# Mutating a minibinder against a CheX-like protein

Our target is a chemotaxis phosphatase CheX-like domain-containing protein.

Target sequence: MTTHEMPQESDLWAITEMIWASYLDPLGENPLMAGAAPHKDDDVHGSVSVTGAWDGQVVVTFSQVAAQRATAALLGIDFEEVSSADVMDAVGELVNIIGGSVKSLMPQPTVLSLPSVRTGPPGELVGTEMLVLTGTWMEEPVSIAVLESADAYAGTGGTSR

Starting binder: SSRKEERKLFKRLRLRLLRRLTNRLGRPLPPRIIDEAERFLRRKAEEAGGFEEVDDAMLDRYADELVERIRRQ

The two are predicted to dock like this:
């Protein structure tokens, strides 16, 4: 019987660096750098939920420019050609990939939701921040938050009320 | 141009295939696996008559075939 170790901040960084190297920056020219990631009112937020042996949410936040850069890289189009529809599509798939990679570090079995993507100021996060990555990519803020759902009374074995 | 539209369609399908692979393999994909998936997608799309003929059910089957190939390596 294998005891499952919960992921650490370094695991989130390792996953994220691998995703950047594989999908967003294959030539290694502009790595994601640790640092502050202040929010802007027009940020792009992508999220997926994980349910099962572990319940939680992964929320990825890009500045609008970072989202457009990621979209350009993912779709192989010029930055100037990126539409808002392109951003929603490409960011949704990328967030699913990030979320799936985070999911793989959790106790199994679990399932991953479809991604939800929106533009706007930070939303209200549900759950407890388990891990947070903040950084910059080509001087634009990017963050990833892993949130653990409160296991209040949706099937816990604890004492009721 | 039609070449730009085809490249964009390919990249969109590639991204959706890579998502499927990541979920099945349970880990981020290294560049070698991404390259293999790209070659596989190009071949399968050609067999289907073009990228525009590739749908979600086909991507699911492609992902299953790729997982089998990767696990034998």
């Amino acid at each position: 019987m294998t005891t499952h170790e919960m992921p650490q901040e370094s695991d989130l960084w390792a996953i994220t660096e691998m995703i950047w190297a594989s999908y967003l920056d294959p030539l290694g020219e502009n790595p994601l750098m640790a640092g502050a990631a202040p929010h802007k009112d027009d940020d792009v937020h992508g999220s997926v939920s994980v349910t099962g042996a572990w319940d939680g949410q992964v929320v990825v936040t890009f500045s609008q420019v970072a989202a457009q850069r990621a979209t350009a890289a993912l779709l192989g189009i010029d930055f100037e050609e990126v539409s808002s529809a392109d951003v929603m599509d490409a960011v949704g798939e990328l967030v699913n990939i990030i979320g799936g990679s985070v999911k793989s570090l959790m106790p199994q079995p679990t399932v991953l939701s479809l991604p939800s993507v929106r533009t706007g100021p930070p939303g209200e996060l549900v759950g407890t921040e388990m891990l947070v990555l903040t950084g910059t990519w080509m001087e634009e803020p990017v963050s990833i938050a892993v949130l653990e759902s409160a296991d209040a009374y949706a099937g816990t074995g604890g004492t009721s009320r | 141009s039609s070449r730009k539209e085809e490249r964009k369609l390919f990249k969109r399908l590639r991204l959706r295939l890579l998502r499927r692979l990541t979920n099945r393999l349970g880990r981020p994909l290294p560049p070698r696996i991404i390259d293999e998936a790209e070659r596989f997608l190009r071949r399968k799309a050609e067999e289907a008559g073009g990228f525009e003929e590739v749908d979600d059910a086909m991507l699911d089957r492609y992902a299953d075939e790729l997982v089998e190939r990767i696990r034998r390596q």

Every structure and binding effect we discuss is a computed prediction, not a measurement.

## 1. K8->E

Bearing K8->E, the binder is predicted to bind far less strongly. In the parent sequence, K8 on helix 1 lies against target L75 and I77 and forms a salt bridge with D86. The mutant cannot be placed reliably, plausibly because one acid now faces another. We keep lysine.

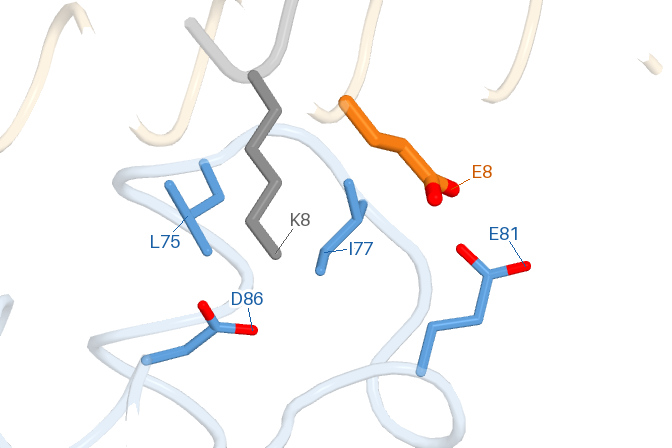
K8->E near target L75, I77 and D86, with the old side chain gray, the new one orange and target residues blue. These views use one predicted model apiece and draw its polar contacts as dashes; the text counts only contacts that most of the models share.

## 2. L18->V

The predicted effect of L18->V on binding is detrimental. Either side chain reaches from helix 1 to target Y23, but the mutant loses the contact between binder R7 and target G76. The shorter valine may fill the space less well, and leucine stays.

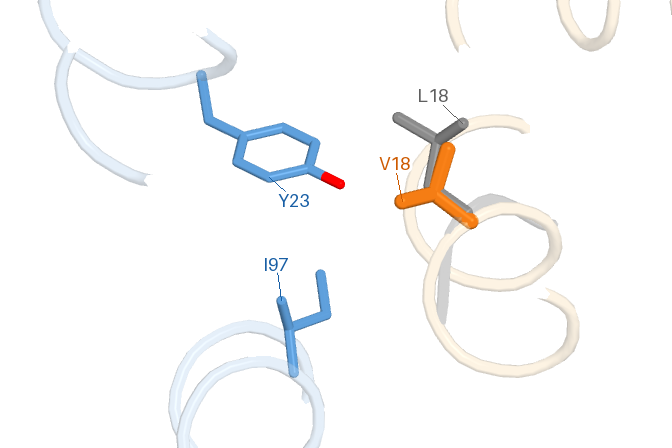
L18->V beside target Y23 and I97.

## 3. R16->G and A48->L

Carrying R16->G and A48->L, the modelled complex appears much less stable than with the parent sequence. R16, on helix 1, forms salt bridges with target D89 and E93, whereas glycine only grazes E93. Binder R7 also lets go of target G76. Position 48, on helix 2, makes no lasting contact either way, so we suspect the lost arginine, though this pair cannot prove it.

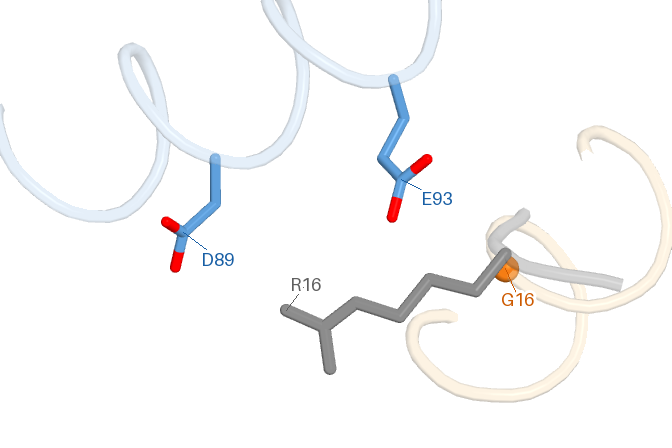
R16->G opposite target D89 and E93.

## 4. R12->G and R16->E

With R12->G and R16->E, the binder is expected to hold the target far more weakly. These helix 1 arginines pair with target acids, R12 with D86 and D89, and R16 with D89 and E93. Removing one charge and reversing the other probably spoils that match, and no dependable binding arrangement emerges.

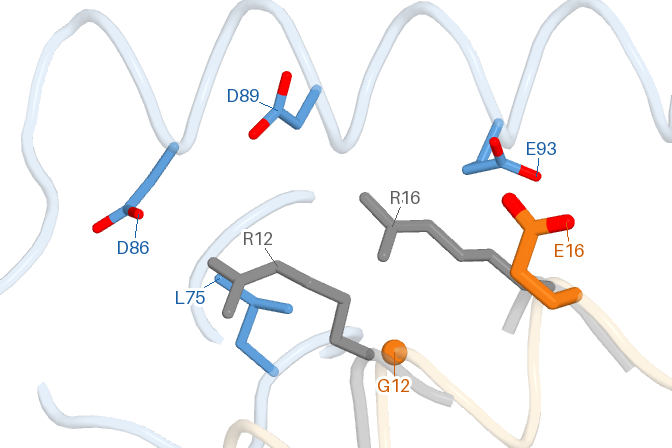
R12->G and R16->E with target D86, D89 and E93.

## 5. R19->E

The computed effect of R19->E is strongly detrimental. R19, also on helix 1, pairs with target E93 and rests on N96 and I97; glutamate keeps only I97. The links from binder R16 to target D89 and from binder N23 to target N96 go too, suggesting that repulsion from E93 unsettles the neighbours.

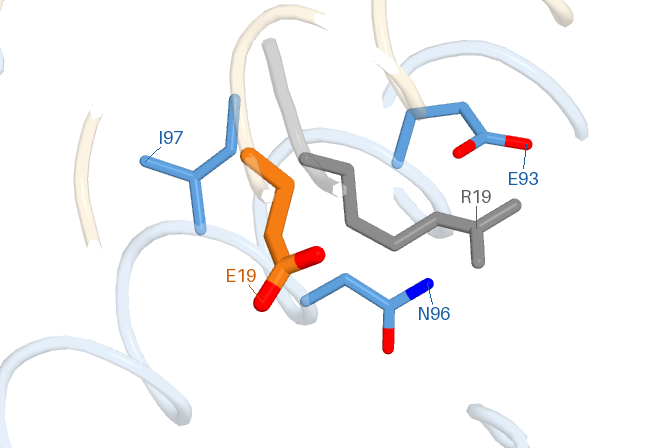
R19->E among target E93, N96 and I97.

## 6. N23->Y

With N23->Y, the predicted complex looks far less stable. The parent sequence uses N23 on helix 1 to hydrogen-bond with target N96, while the mutant finds no convincing position on the target. Tyrosine can hydrogen-bond too, but its ring may be too bulky here.

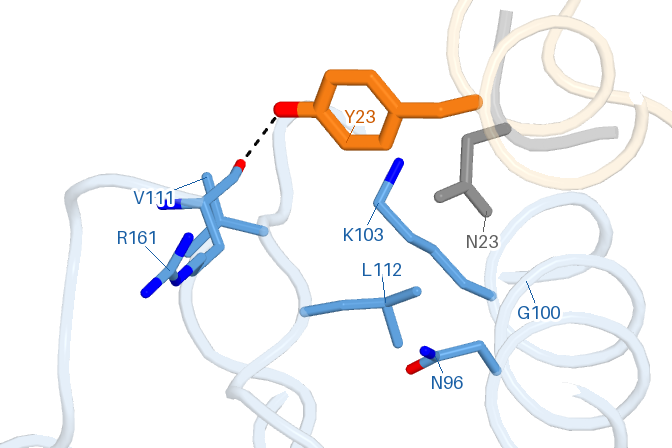
N23->Y near target N96, G100, K103 and L112.

## 7. L29->V and I70->V

Bearing L29->V and I70->V, the binder is predicted to bind more strongly. In the loop after helix 1, the backbone of L29 hydrogen-bonds to target S22, and that of V29 reaches Y23 as well. Valine branches close to the backbone and may favor a suitable loop shape. Position 70, on helix 3, has no steady target contact before or after, but we cannot separate the mutations. Both enter the parent sequence.

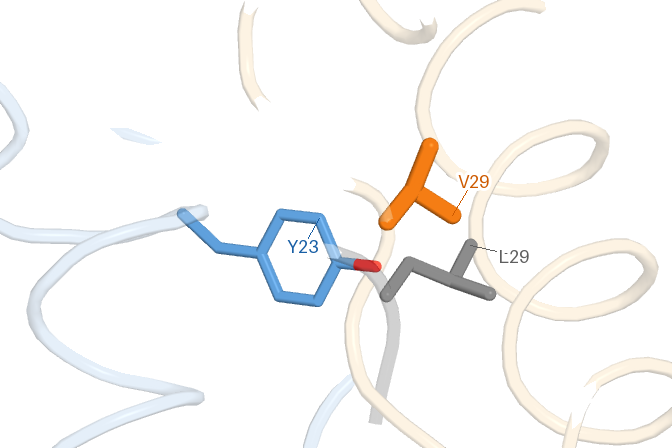
L29->V beside target Y23.

## 8. L18->E and P28->A

Together, L18->E and P28->A have a severely detrimental effect on predicted binding. Binder L18 normally leans on target Y23, and loop residue P28 on target M18 and I19. The mutant has no trustworthy placement. Burying a charge could be responsible, as could loosening the loop.

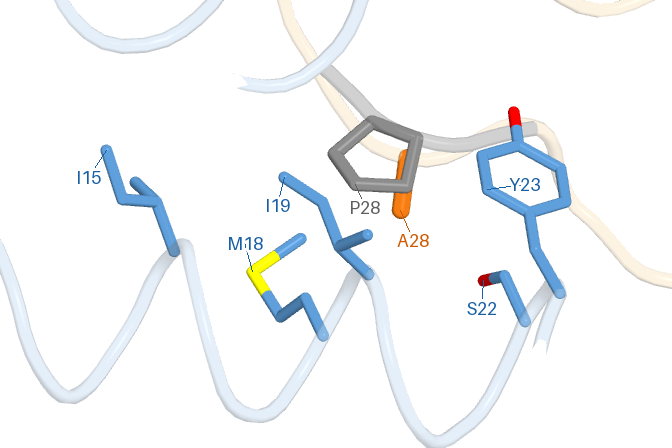
P28->A, overlaid on the parent sequence's pose, with target M18, I19 and Y23.

## 9. R16->H and G26->E

Carrying R16->H and G26->E, the modelled complex appears much less stable. Histidine still touches target E93 and hydrogen-bonds to D89, but the salt bridges are gone, as we would expect of a mostly neutral side chain. In the loop, E26 engages target S104, which glycine only brushed, and binder R12 gains packing against target D89. Those gains apparently cannot offset the losses, which include binder V29's hydrogen bond and I34's contact with target Y23.

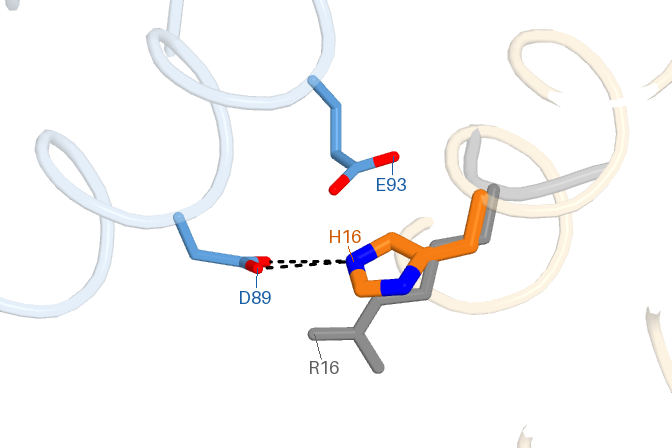
R16->H facing target D89 and E93.

## 10. I34->V

With I34->V, the binder is expected to bind more tightly. This helix 2 position contacts target S22 and Y23 with either residue, and binder V29 now packs against Y23 too. Trimming a methyl group may let the loop settle closer. We carry V34 forward.

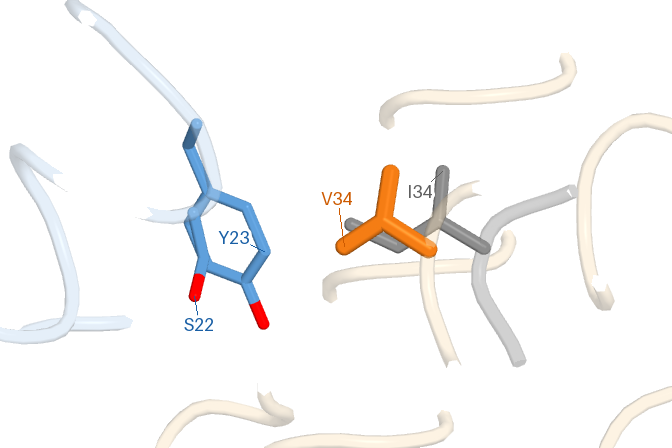
I34->V next to target S22 and Y23.

## 11. P28->I

The predicted effect of P28->I is strongly detrimental. Isoleucine keeps proline's contacts with target M18, I19 and Y23 and adds S101. Binder G26 gains a backbone hydrogen bond to target S104, while binder V29 stops packing against target Y23. The contacts alone don't explain so large a drop; perhaps the loop depends on proline's rigidity.

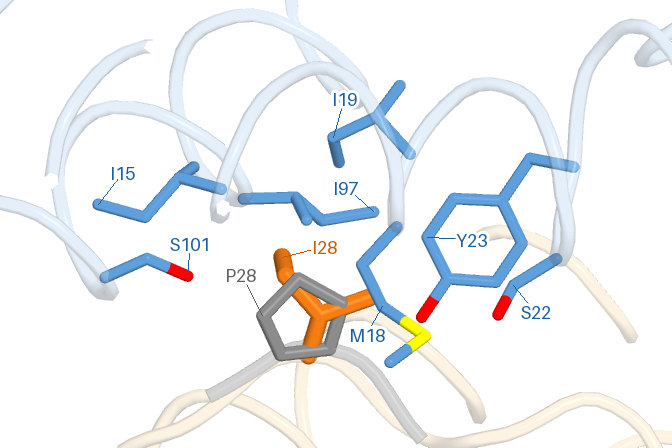
P28->I among target M18, I19, Y23 and S101.

## 12. L15->N and R32->E

With L15->N and R32->E, the computed complex looks far less stable. L15, on helix 1, nestles against target L74, A90 and E93, and asparagine trades that packing for a hydrogen bond to the L74 backbone. Binder K4 and R16 lose their salt bridges, although K4, K8 and P28 gain some packing. Position 32, on helix 2, makes no steady contact in either form, so the lost hydrophobic side chain is the likelier cause, though the charge reversal may contribute.

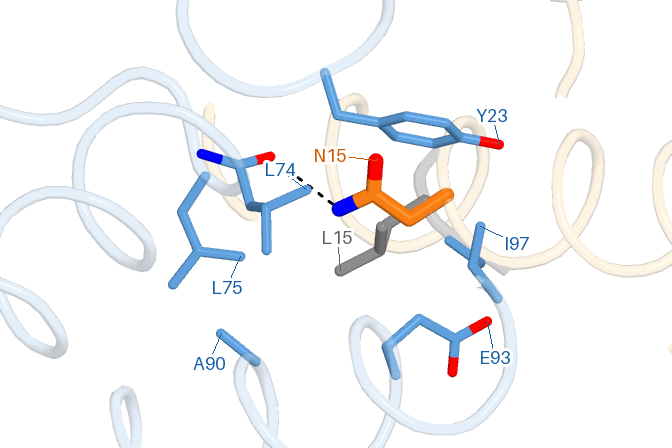
L15->N with target L74, A90 and E93.

## 13. P30->E and P31->Q

Bearing P30->E and P31->Q, the binder is predicted to bind more strongly. Loop position 30 only skims target S22, before and after. At the start of helix 2, P31 rests on target S22, whereas Q31 lightly brushes A21, S22 and P26. Such faint contacts offer no clear explanation. Both mutations join the parent sequence.

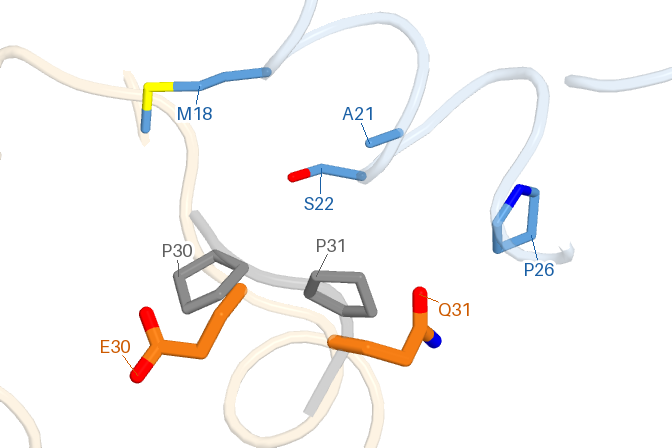
P30->E and P31->Q near target A21, S22 and P26.

## 14. K11->Q and E30->Y

The modelled effect of K11->Q with E30->Y is detrimental. On helix 1, Q11 keeps lysine's contacts with target L75 and G76. Y30 gives up the faint touch on target S22, and binder R12 gains contact with target L75. None of this clearly explains the result, though losing a positive charge near an acidic surface might.

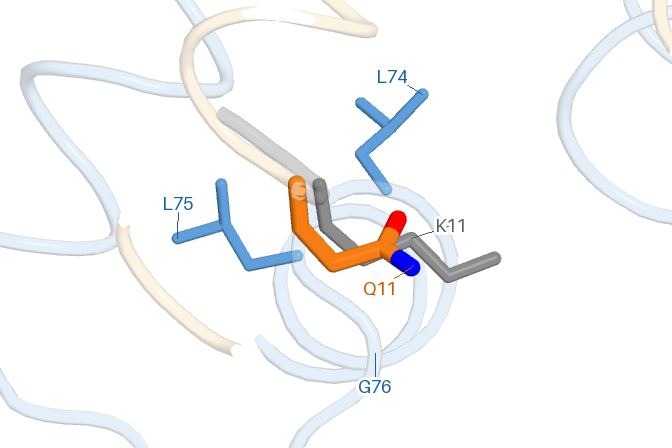
K11->Q beside target L74, L75 and G76.

## 15. R16->M and Q31->R

Carrying R16->M and Q31->R, the predicted complex appears much less stable, with no well-defined arrangement. Methionine is long but uncharged, so it cannot reproduce R16's salt bridges to target D89 and E93. That probably matters more than Q31's light contacts around target S22, although the mutations come together.

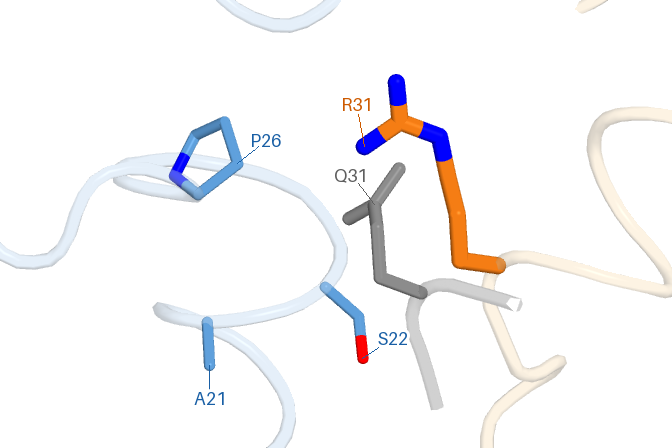
Q31->R near target A21, S22 and P26.

## 16. R16->I

With R16->I alone, the binder is expected to bind far more weakly, and again it cannot be placed reliably. Here position 16 is isolated. The result fits the idea that target D89 and E93 need a positively charged partner, which none of our replacements dependably supplies.

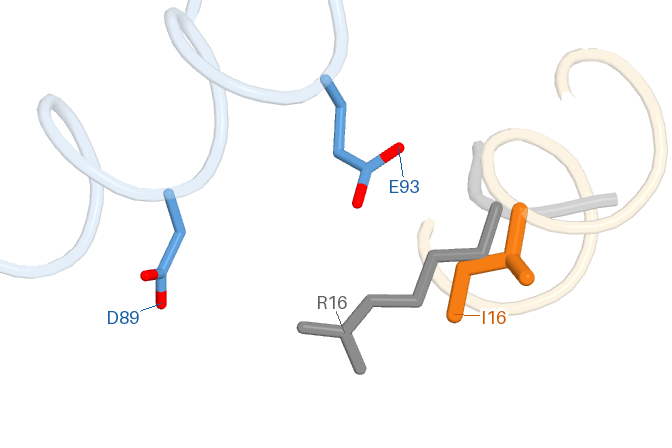
R16->I opposite target D89 and E93.

## 17. R19->Y and N23->K

The computed effect of R19->Y and N23->K is severely detrimental, leaving no credible bound position. Tyrosine cannot replace R19's salt bridge to target E93, and lysine may be too long to copy N23's hydrogen bond to target N96. Either loss could be responsible.

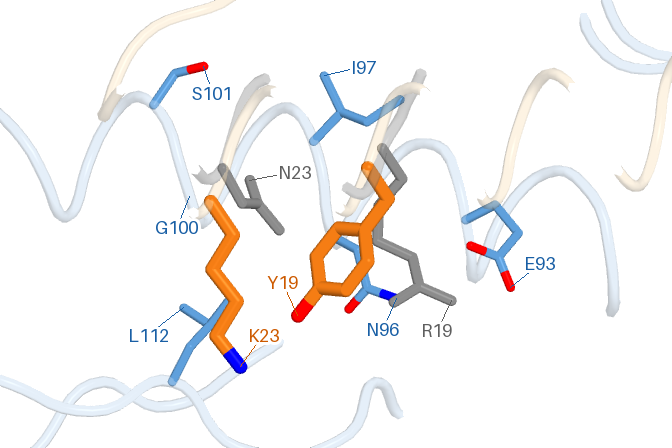
R19->Y and N23->K with target E93, N96 and I97.

## What this target wants from a binder

Our best design is mutant 13, which carries L29->V, P30->E, P31->Q, I34->V and I70->V and is predicted to bind far better than the starting binder.

Final sequence: SSRKEERKLFKRLRLRLLRRLTNRLGRPVEQRIVDEAERFLRRKAEEAGGFEEVDDAMLDRYADELVERVRRQ

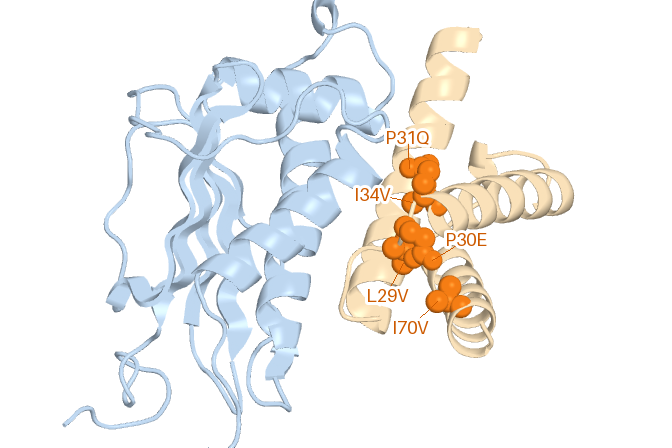
The final complex, with the target pale blue, the binder pale orange and side chains that differ from the start as orange spheres.

The predictions favor a positively charged face on helix 1. Binder K4, K8 and R12 meet target E81, D86 and D89 respectively, R16 spans target D89 and E93, and R19 pairs with E93. Among these charges, they favor leucine at 15, against target L74 and A90, and at 18, against target Y23. A compact asparagine at 23 suits target N96.

Beyond that helix, they favor proline at 28, against target M18 and I19, and valine at 34, beside target Y23. Valine at 29, whose backbone bonds to target S22 and Y23, is favored along with V70, and E30 and Q31 are likewise supported only as a pair.

Finally, the predictions warn against acids on the basic face, uncharged replacements for R16, smaller or polar substitutes for the interface leucines, bulk at 23 and replacing P28.